Side-chain replacements in a nanobody against acylphosphatase

The target is acylphosphatase from Pseudomonadota: MARTVHVIVFGKVQGVGYRAWTEYKARMAGLSGWVRNRRDGTVEALFSGEPDVVDAMAQACSRGPRLSAVEDVVTTEREEEPAPGFQVLPTA

The starting nanobody, numbered sequentially along its chain, is: EVQLVESGGGLVQPGRSLTLSCAASGFTVSIYVMGWYRQAPGKQRELVAAIFKETTIEADSVKGRFTISRDNAKNSIYLQMNSLRPEDTALYYCALKLRGADFSPRDSKDYWGQGTQVTVSS

The predicted pose of the binder on its target:
């Protein structure tokens, strides 16, 4: 059964290639969902797929791409499944 | 022990305002991610707003209407809720979202208050 997790990433996470890194990792892992910057300075994402893969992706978000400095990651379980594929959404 | 006590809920007419308060004990609010979540009947619990250090987050559905804040001296967080709508009707929870010193996301721990009801109806 698929697992869906909503993620908020705090820290120096914008302007450092975070969204592109997230899209690449999520697509390579076969995850559905999306990623976007938020105007509050955070990165927001939704990951859906195999439970262990989703957990690994969420943990990877606490590391992020090389230029990022992640301070914390907040995850929340979701019940719904997004459409197949992984998207980068407009900044909110 | 960690305790979170919400207050400030009530029945209000659309367009009005409420301020929710969450008094925390057993930890210092200034150094952790804290947030407000809500759960409407028949829906899953959703993030409303979160605060960490200098950064605040507001869900898209409440952006521009709700503001989270923190008072370190009172070890409390607040949710200012303006321009309330019937769809804001929900049980509102204060939360401490520990990622902790744990090595795995599966070991993260969340603390929740009992909730305070907000009902917006004409």
């Amino acid at each position: 059964m698929a697992r869906t997790v909503h993620v908020i990433v705090f820290g120096k996470v914008q302007g450092v290639g975070y969204r592109a890194w997230t899209e690449y990792k999520a697509r390579m892992a076969g995850l559905s969902g999306w990623v976007r910057n938020r105007r509050d300075g955070t990165v927001e994402a939704l990951f859906s797929g195999e439970p262990d893969v989703v957990d690994a992706m969420a943990q990877a978000c606490s590391r992020g791409p090389r230029l990022s400095a992640v301070e914390d990651v907040v995850t929340t379980e979701r019940e719904e499944e997004p459409a197949p594929g992984f998207q980068v959404l407009p900044t909110a | 022990e960690v305790q979170l006590v919400e207050s400030g809920g009530g029945l209000v007419q659309p367009g009005r305002s409420l301020t929710l308060s969450c008094a925390a004990s057993g930890f210092t609010v200034s150094i952790y991610v804290m947030g407000w979540y809500r759960q409407a009947p028949g829906k899953q619990r959703e993030l409303v707003a979160a605060i960490f250090k200098e950064t605040t987050i507001e869900a898209d559905s409440v952006k521009g209407r709700f503001t989270i804040s923190r008072d370190n001296a009172k070890n409390s967080i607040y949710l200012q809720m303006n321009s309330l709508r019937p769809e804001d009707t929900a049980l509102y929870y204060c939360a401490l979202k520990l990622r902790g010193a744990d090595f795995s996301p599966r070991d993260s721990k969340d603390y929740w208050g009992q909730g305070t009801q907000v009902t917006v109806s004409s």

All structures and outcomes here are computed, so each verdict reflects a predicted interface and not a measured affinity.

1. What does F52H, in the nanobody's CDR2, do to binding? Prediction: Binding is expected to stay about the same. F52 rests against target F10, E71 and D72, and the smaller, more polar histidine keeps F10 and D72 while losing E71. One flat ring seems able to stand in for another in this setting. The starting sequence remains the best design so far.

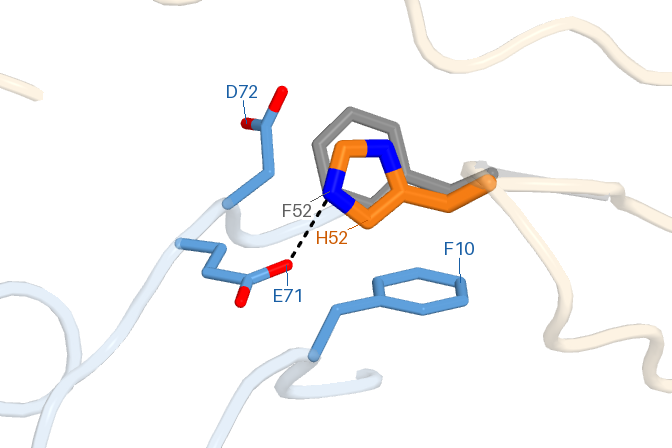
F52H is shown with target F10, E71 and D72, with the old side chain in gray, the new one in orange and target residues in blue. These views use one predicted model apiece and draw its polar contacts as dashes; the discussion ignores those that don't recur across predictions.

2. Does adding a hydroxyl in CDR3 with F103Y matter? Prediction: This replacement is predicted to boost binding. The phenylalanine only grazes target Q59, whereas the tyrosine settles against S62 in a target helix. The slightly longer side chain, with its polar tip, may suit this polar surface better. Y103 is carried forward.

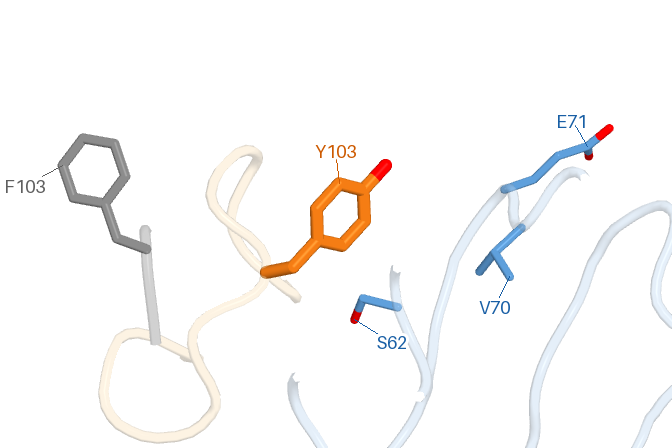
F103Y appears with target S62, V70 and E71, with the old binder overlaid on the new pose.

3. How does the design respond to R99Y, also in CDR3? Prediction: The change is predicted to diminish binding. In the best design so far, R99 lies against target V73 and hydrogen bonds to the V73 backbone and to T75. The tyrosine variant cannot be placed reliably on the target, so its contacts are unknown. A rigid, neutral ring probably cannot reproduce the interactions of arginine's flexible, charged side chain, and R99 stays.

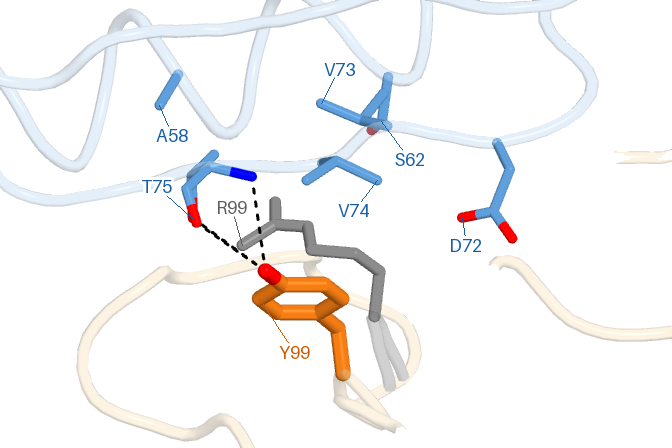
R99Y is drawn among target A58, S62, D72, V73, V74 and T75.

4. What happens when Y103L exchanges the CDR3 ring for an aliphatic side chain? Prediction: Leucine is predicted to diminish binding. Y103 contacts target S62, but with leucine the binding geometry becomes uncertain. Since leucine is still hydrophobic, this suggests that the position needs something more, perhaps reach or a broad, flat face. Y103 is retained.

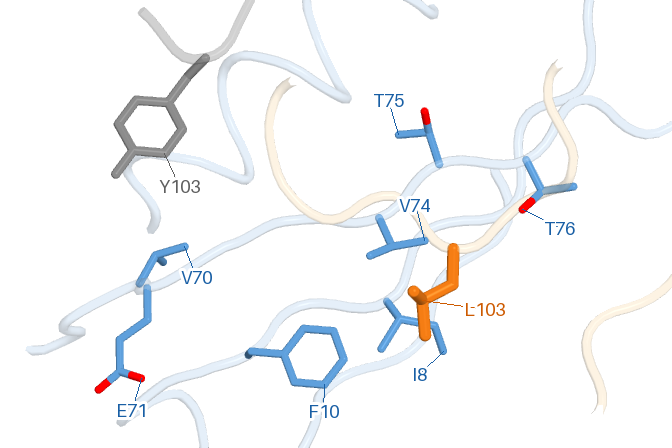
Y103L is overlaid on the earlier design's pose, with target residues including F10, V70, E71 and V74.

5. What is the effect of I57V, which shortens a CDR2 side chain by one carbon? Prediction: It is predicted to boost binding greatly. In the best design so far, I57 touches target I8 and D40. Valine keeps both and also meets F10, a contact that isoleucine makes in the starting model. The smaller branched side chain may seat more easily on the hydrophobic strand residues I8 and F10, though the contacts alone do not explain so large a gain. V57 joins Y103.

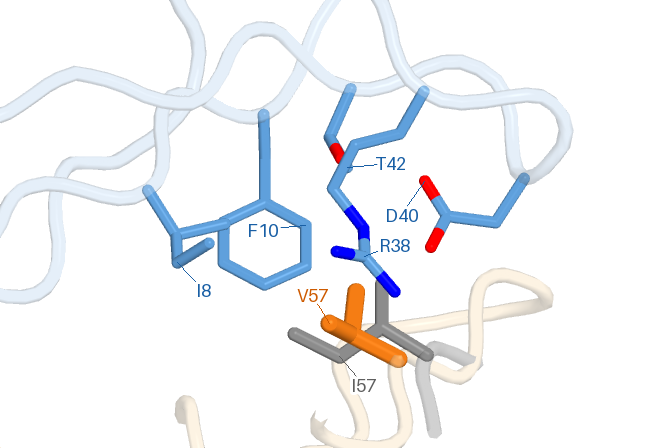
I57V is shown beside target I8, F10, R38, D40 and T42.

6. Does the extra methyl group of S104T in CDR3 make a difference? Prediction: Modelled binding is essentially unchanged. Serine brushes target Q59, and threonine makes fuller contact with it. Closer packing on this flexible helix side chain apparently adds little, so the design keeps S104.

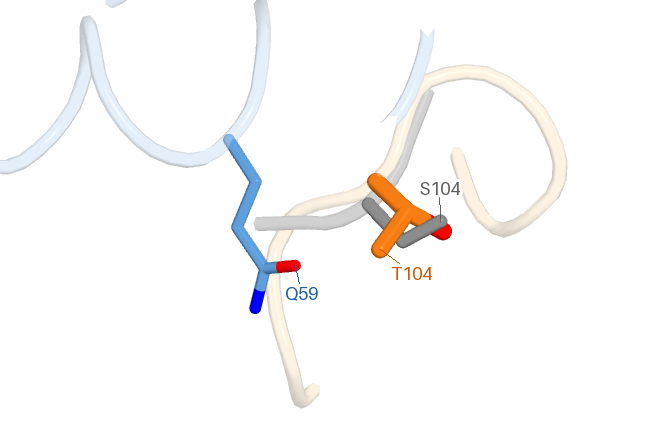
S104T is shown next to target Q59.

7. What follows from R99M, which gives CDR3 a long but uncharged side chain? Prediction: The replacement is predicted to diminish binding. In the current model, R99 lies against target D72, forms a salt bridge with it and hydrogen bonds to the backbone of E71. Methionine only touches target V73. Arginine's partners shift between models, but both the methionine and tyrosine results suggest that its charge and hydrogen bond donors matter. R99 remains.

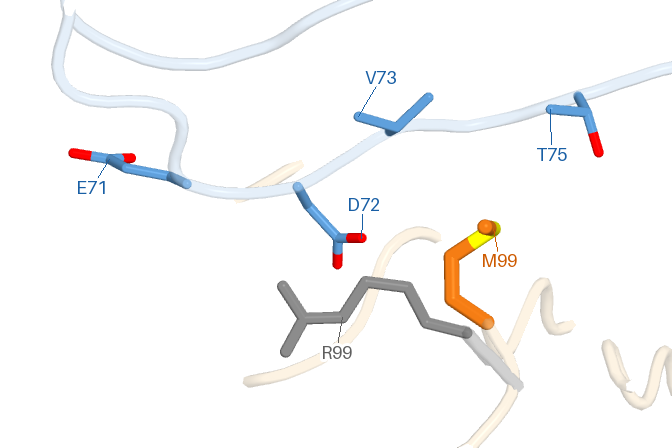
R99M appears with target E71, D72, V73 and T75.

8. How does F52H fare now that the nanobody carries I57V+F103Y? Prediction: Here it is predicted to diminish binding. Histidine keeps target F10 and E71 and adds a hydrogen bond to E71, but gives up phenylalanine's contact with D72. Elsewhere, nanobody K53 gains packing against target E71, while nanobody K97 loses it against target V74. The new interactions apparently do not repay the losses, so F52 stays. Comparison with the first variant shows that a replacement's effect can depend on the rest of the design.

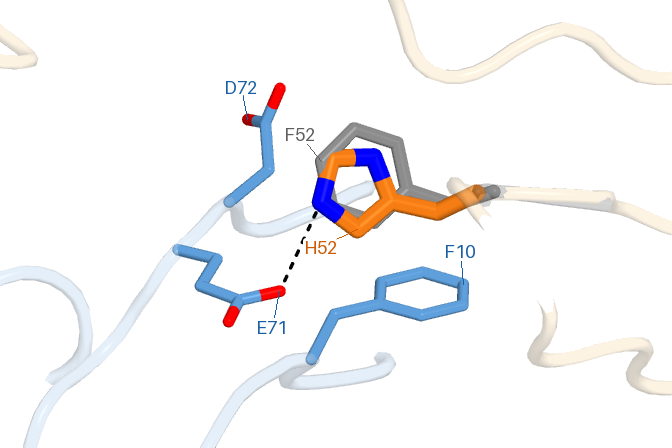
F52H is drawn against target F10, E71 and D72.

9. What does a small, branched side chain do at the same position, in F52T? Prediction: This variant is predicted to diminish binding sharply. Phenylalanine spans target F10, E71 and D72, whereas threonine yields no dependable model of the complex. Histidine keeps a ring and costs less or nothing, so a broad aromatic face beside target F10 is probably what this site needs. F52 is kept.

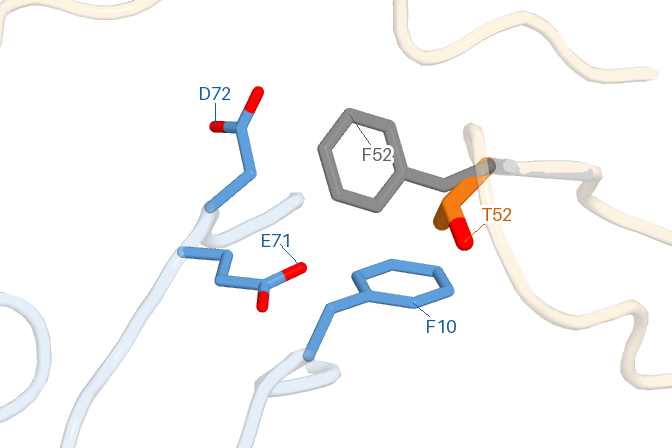
F52T is superimposed on the earlier design's pose, near target F10, E71 and D72.

10. What comes of enlarging the CDR3 ring with Y103W? Prediction: Tryptophan is predicted to boost binding. It keeps tyrosine's contact with target S62 and extends to E71, D72 and V73, bridging a helix and a strand. Together with the phenylalanine, tyrosine and leucine results, this suggests a preference for a large aromatic surface with some polar character. W103 enters the best design so far.

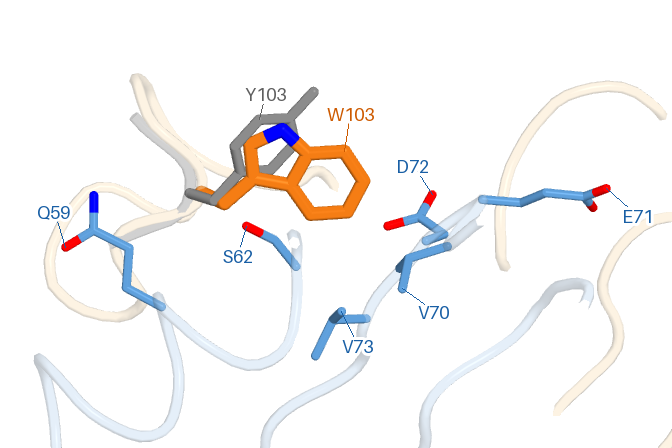
Y103W is shown among target Q59, S62, V70, E71, D72 and V73.

11. How does A50R in CDR2 affect the complex? Prediction: It is predicted to diminish binding by a wide margin. Alanine makes only glancing contact with target F10, and the arginine variant has no trustworthy placement. A long, charged side chain may simply not fit beside this hydrophobic residue, since a light contact need not mean spare room. A50 stays.

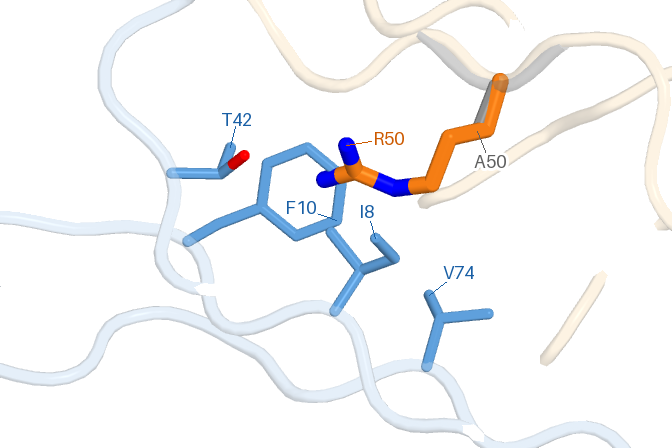
A50R is overlaid on the earlier design's pose, with target I8, F10, T42 and V74.

12. What happens when V33T swaps a methyl for a hydroxyl in CDR1? Prediction: The swap is predicted to boost binding. Valine sits against target F10, D72 and V74. Threonine, nearly the same shape, preserves the packing with F10 and V74 and forms a hydrogen bond to D72. Nanobody V57 also picks up target T42. Threonine seems to match this mixed patch, offering a methyl to the nonpolar residues and a hydroxyl to the carboxylate. T33 is carried forward.

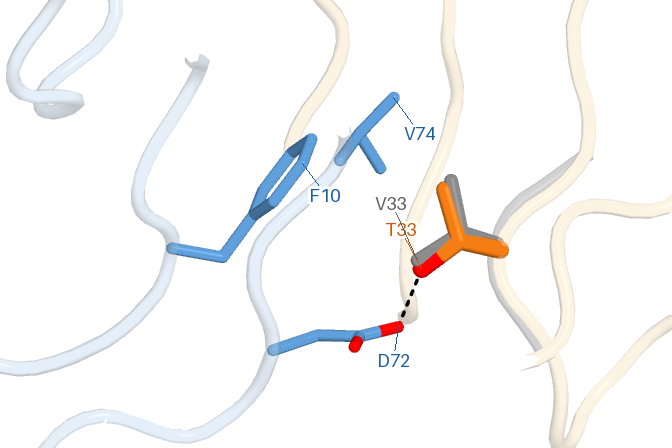
V33T appears beside target F10, D72 and V74.

13. How does a different polar side chain, T33N, compare? Prediction: Asparagine is predicted to diminish binding greatly. Like threonine, it touches target F10 and V74 and hydrogen bonds to D72, so the local contacts do not explain the result. Farther away, nanobody Y37 loses both its hydrogen bond and its packing with target T76, and nanobody V57 loses target I8. Accommodating the longer amide may shift the nanobody on the target's strands. T33 is retained.

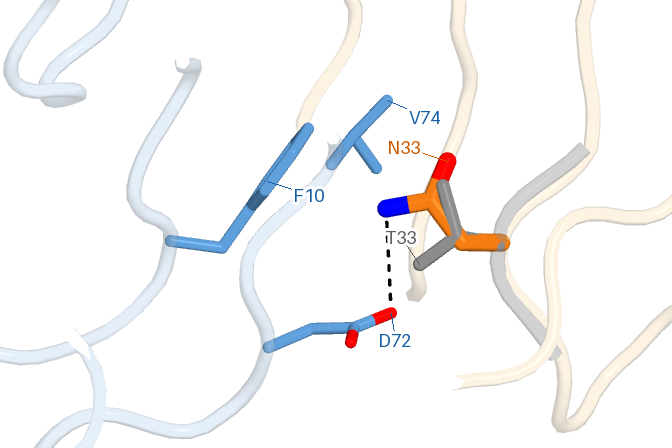
T33N is drawn with target F10, D72 and V74.

14. Does A101S in CDR3 change anything? Prediction: Computed binding holds about level. Neither alanine nor serine makes a lasting contact with the target, so the added hydroxyl presumably has no partner across the interface. The design keeps A101.

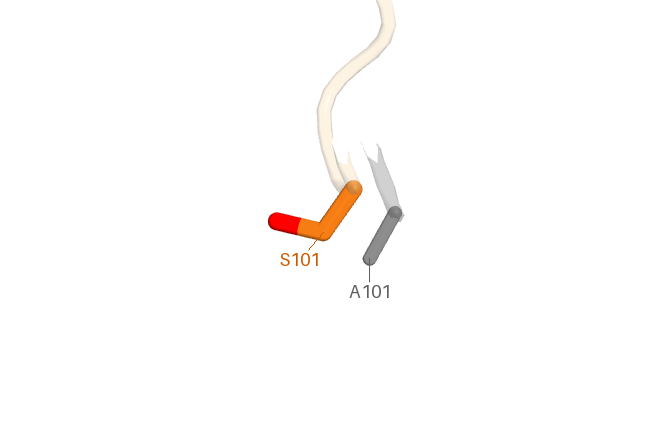
A101S is shown with no target residue near enough to draw.

15. What does T33R do by bringing a positive charge to CDR1, near target D72? Prediction: The replacement is predicted to diminish binding severely. Threonine fits against target F10 and V74 while bonding to D72, but with arginine no convincing bound arrangement emerges. A complementary charge is probably of little use if the side chain carrying it is too long for the space. T33 stays.

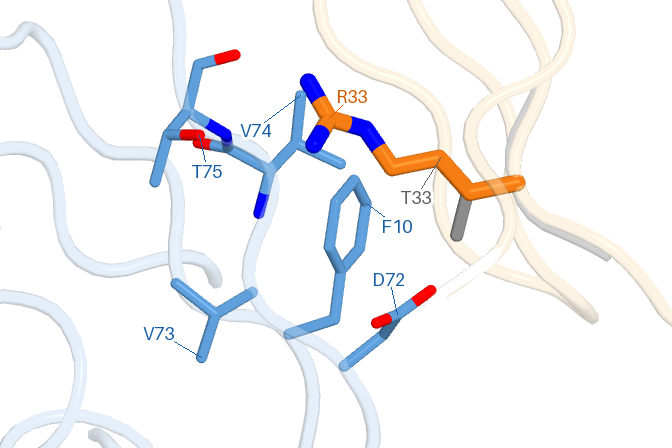
T33R is laid over the earlier design's pose, with target F10, D72, V73, V74 and T75.

16. And what of T33Y, which carries its hydroxyl on an aromatic ring? Prediction: Tyrosine, too, is predicted to diminish binding greatly. The model is too uncertain to show what replaces threonine's contacts with target F10, D72 and V74. Asparagine, arginine and tyrosine differ in chemistry, but all reach farther than valine or threonine, which points to a need for a compact, branched shape. T33 again remains.

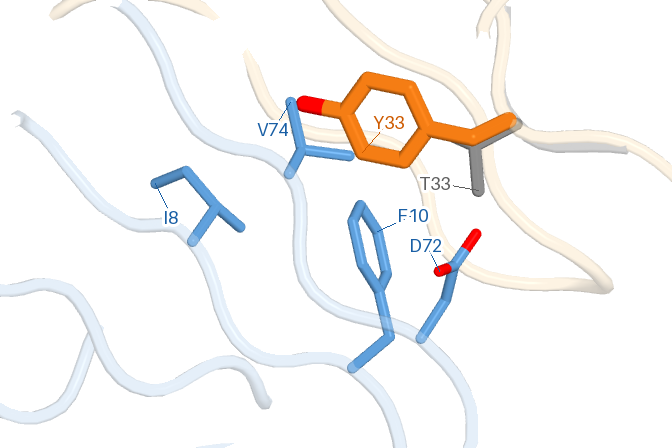
T33Y is superimposed on the earlier design's pose, beside target I8, F10, D72 and V74.

17. What results from removing a CDR2 charge with E58L? Prediction: Binding is expected to be much the same. Glutamate and leucine both hydrogen bond to target R38 through their own backbone, which likely explains why the side chain matters little. Nanobody V57 loses its contacts with target D40 and T42 at no evident cost. E58 is kept.

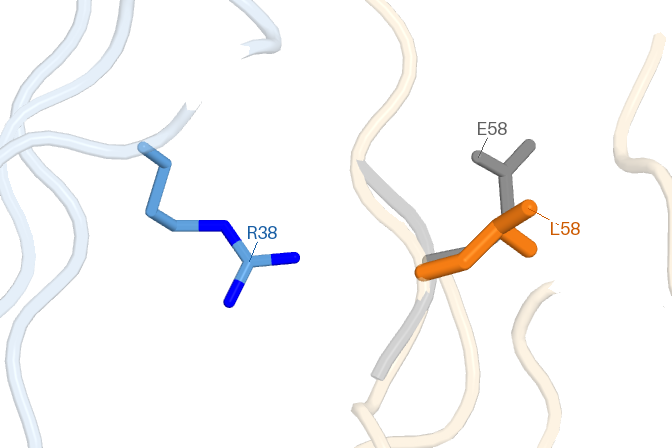
E58L is shown next to target R38.

The best design overall carries V33T+I57V+F103W and is predicted to bind far better than the starting nanobody. Its interface is modelled with confidence, and its sequence is: EVQLVESGGGLVQPGRSLTLSCAASGFTVSIYTMGWYRQAPGKQRELVAAIFKETTVEADSVKGRFTISRDNAKNSIYLQMNSLRPEDTALYYCALKLRGADWSPRDSKDYWGQGTQVTVSS

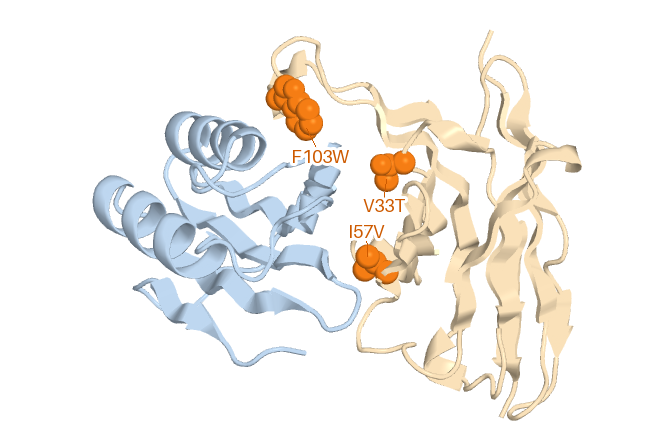
The whole final complex shows the target in pale blue and the nanobody in pale orange, with the side chains that differ from the start as orange spheres.

Against this target, the predictions favor a close fit around the strand residues I8, F10, D72 and V74. On the nanobody, that means a compact threonine at 33 to combine packing with a hydrogen bond to target D72, a phenylalanine ring at 52, valine in preference to isoleucine at 57, and a small residue such as alanine at 50. In CDR3, they favor arginine at 99, which pairs with target D72 in the final model, and a large aromatic at 103, where tryptophan covers target S62, D72 and V73.

Polar contacts surround this core, although no variant tests them directly. Nanobody K53 forms a salt bridge with target E71, nanobody D60 with target R36 and R38, and nanobody R106 with target D52 and D55. Nanobody Y37 and K97 hydrogen bond to target T76 and the T75 backbone, respectively.

The replacements tried at nanobody positions 58, 101 and 104 make little predicted difference. The changes to avoid, according to the predictions, are longer side chains at 33, arginine at 50, loss of the ring at 52 or 103, and neutral substitutes for R99.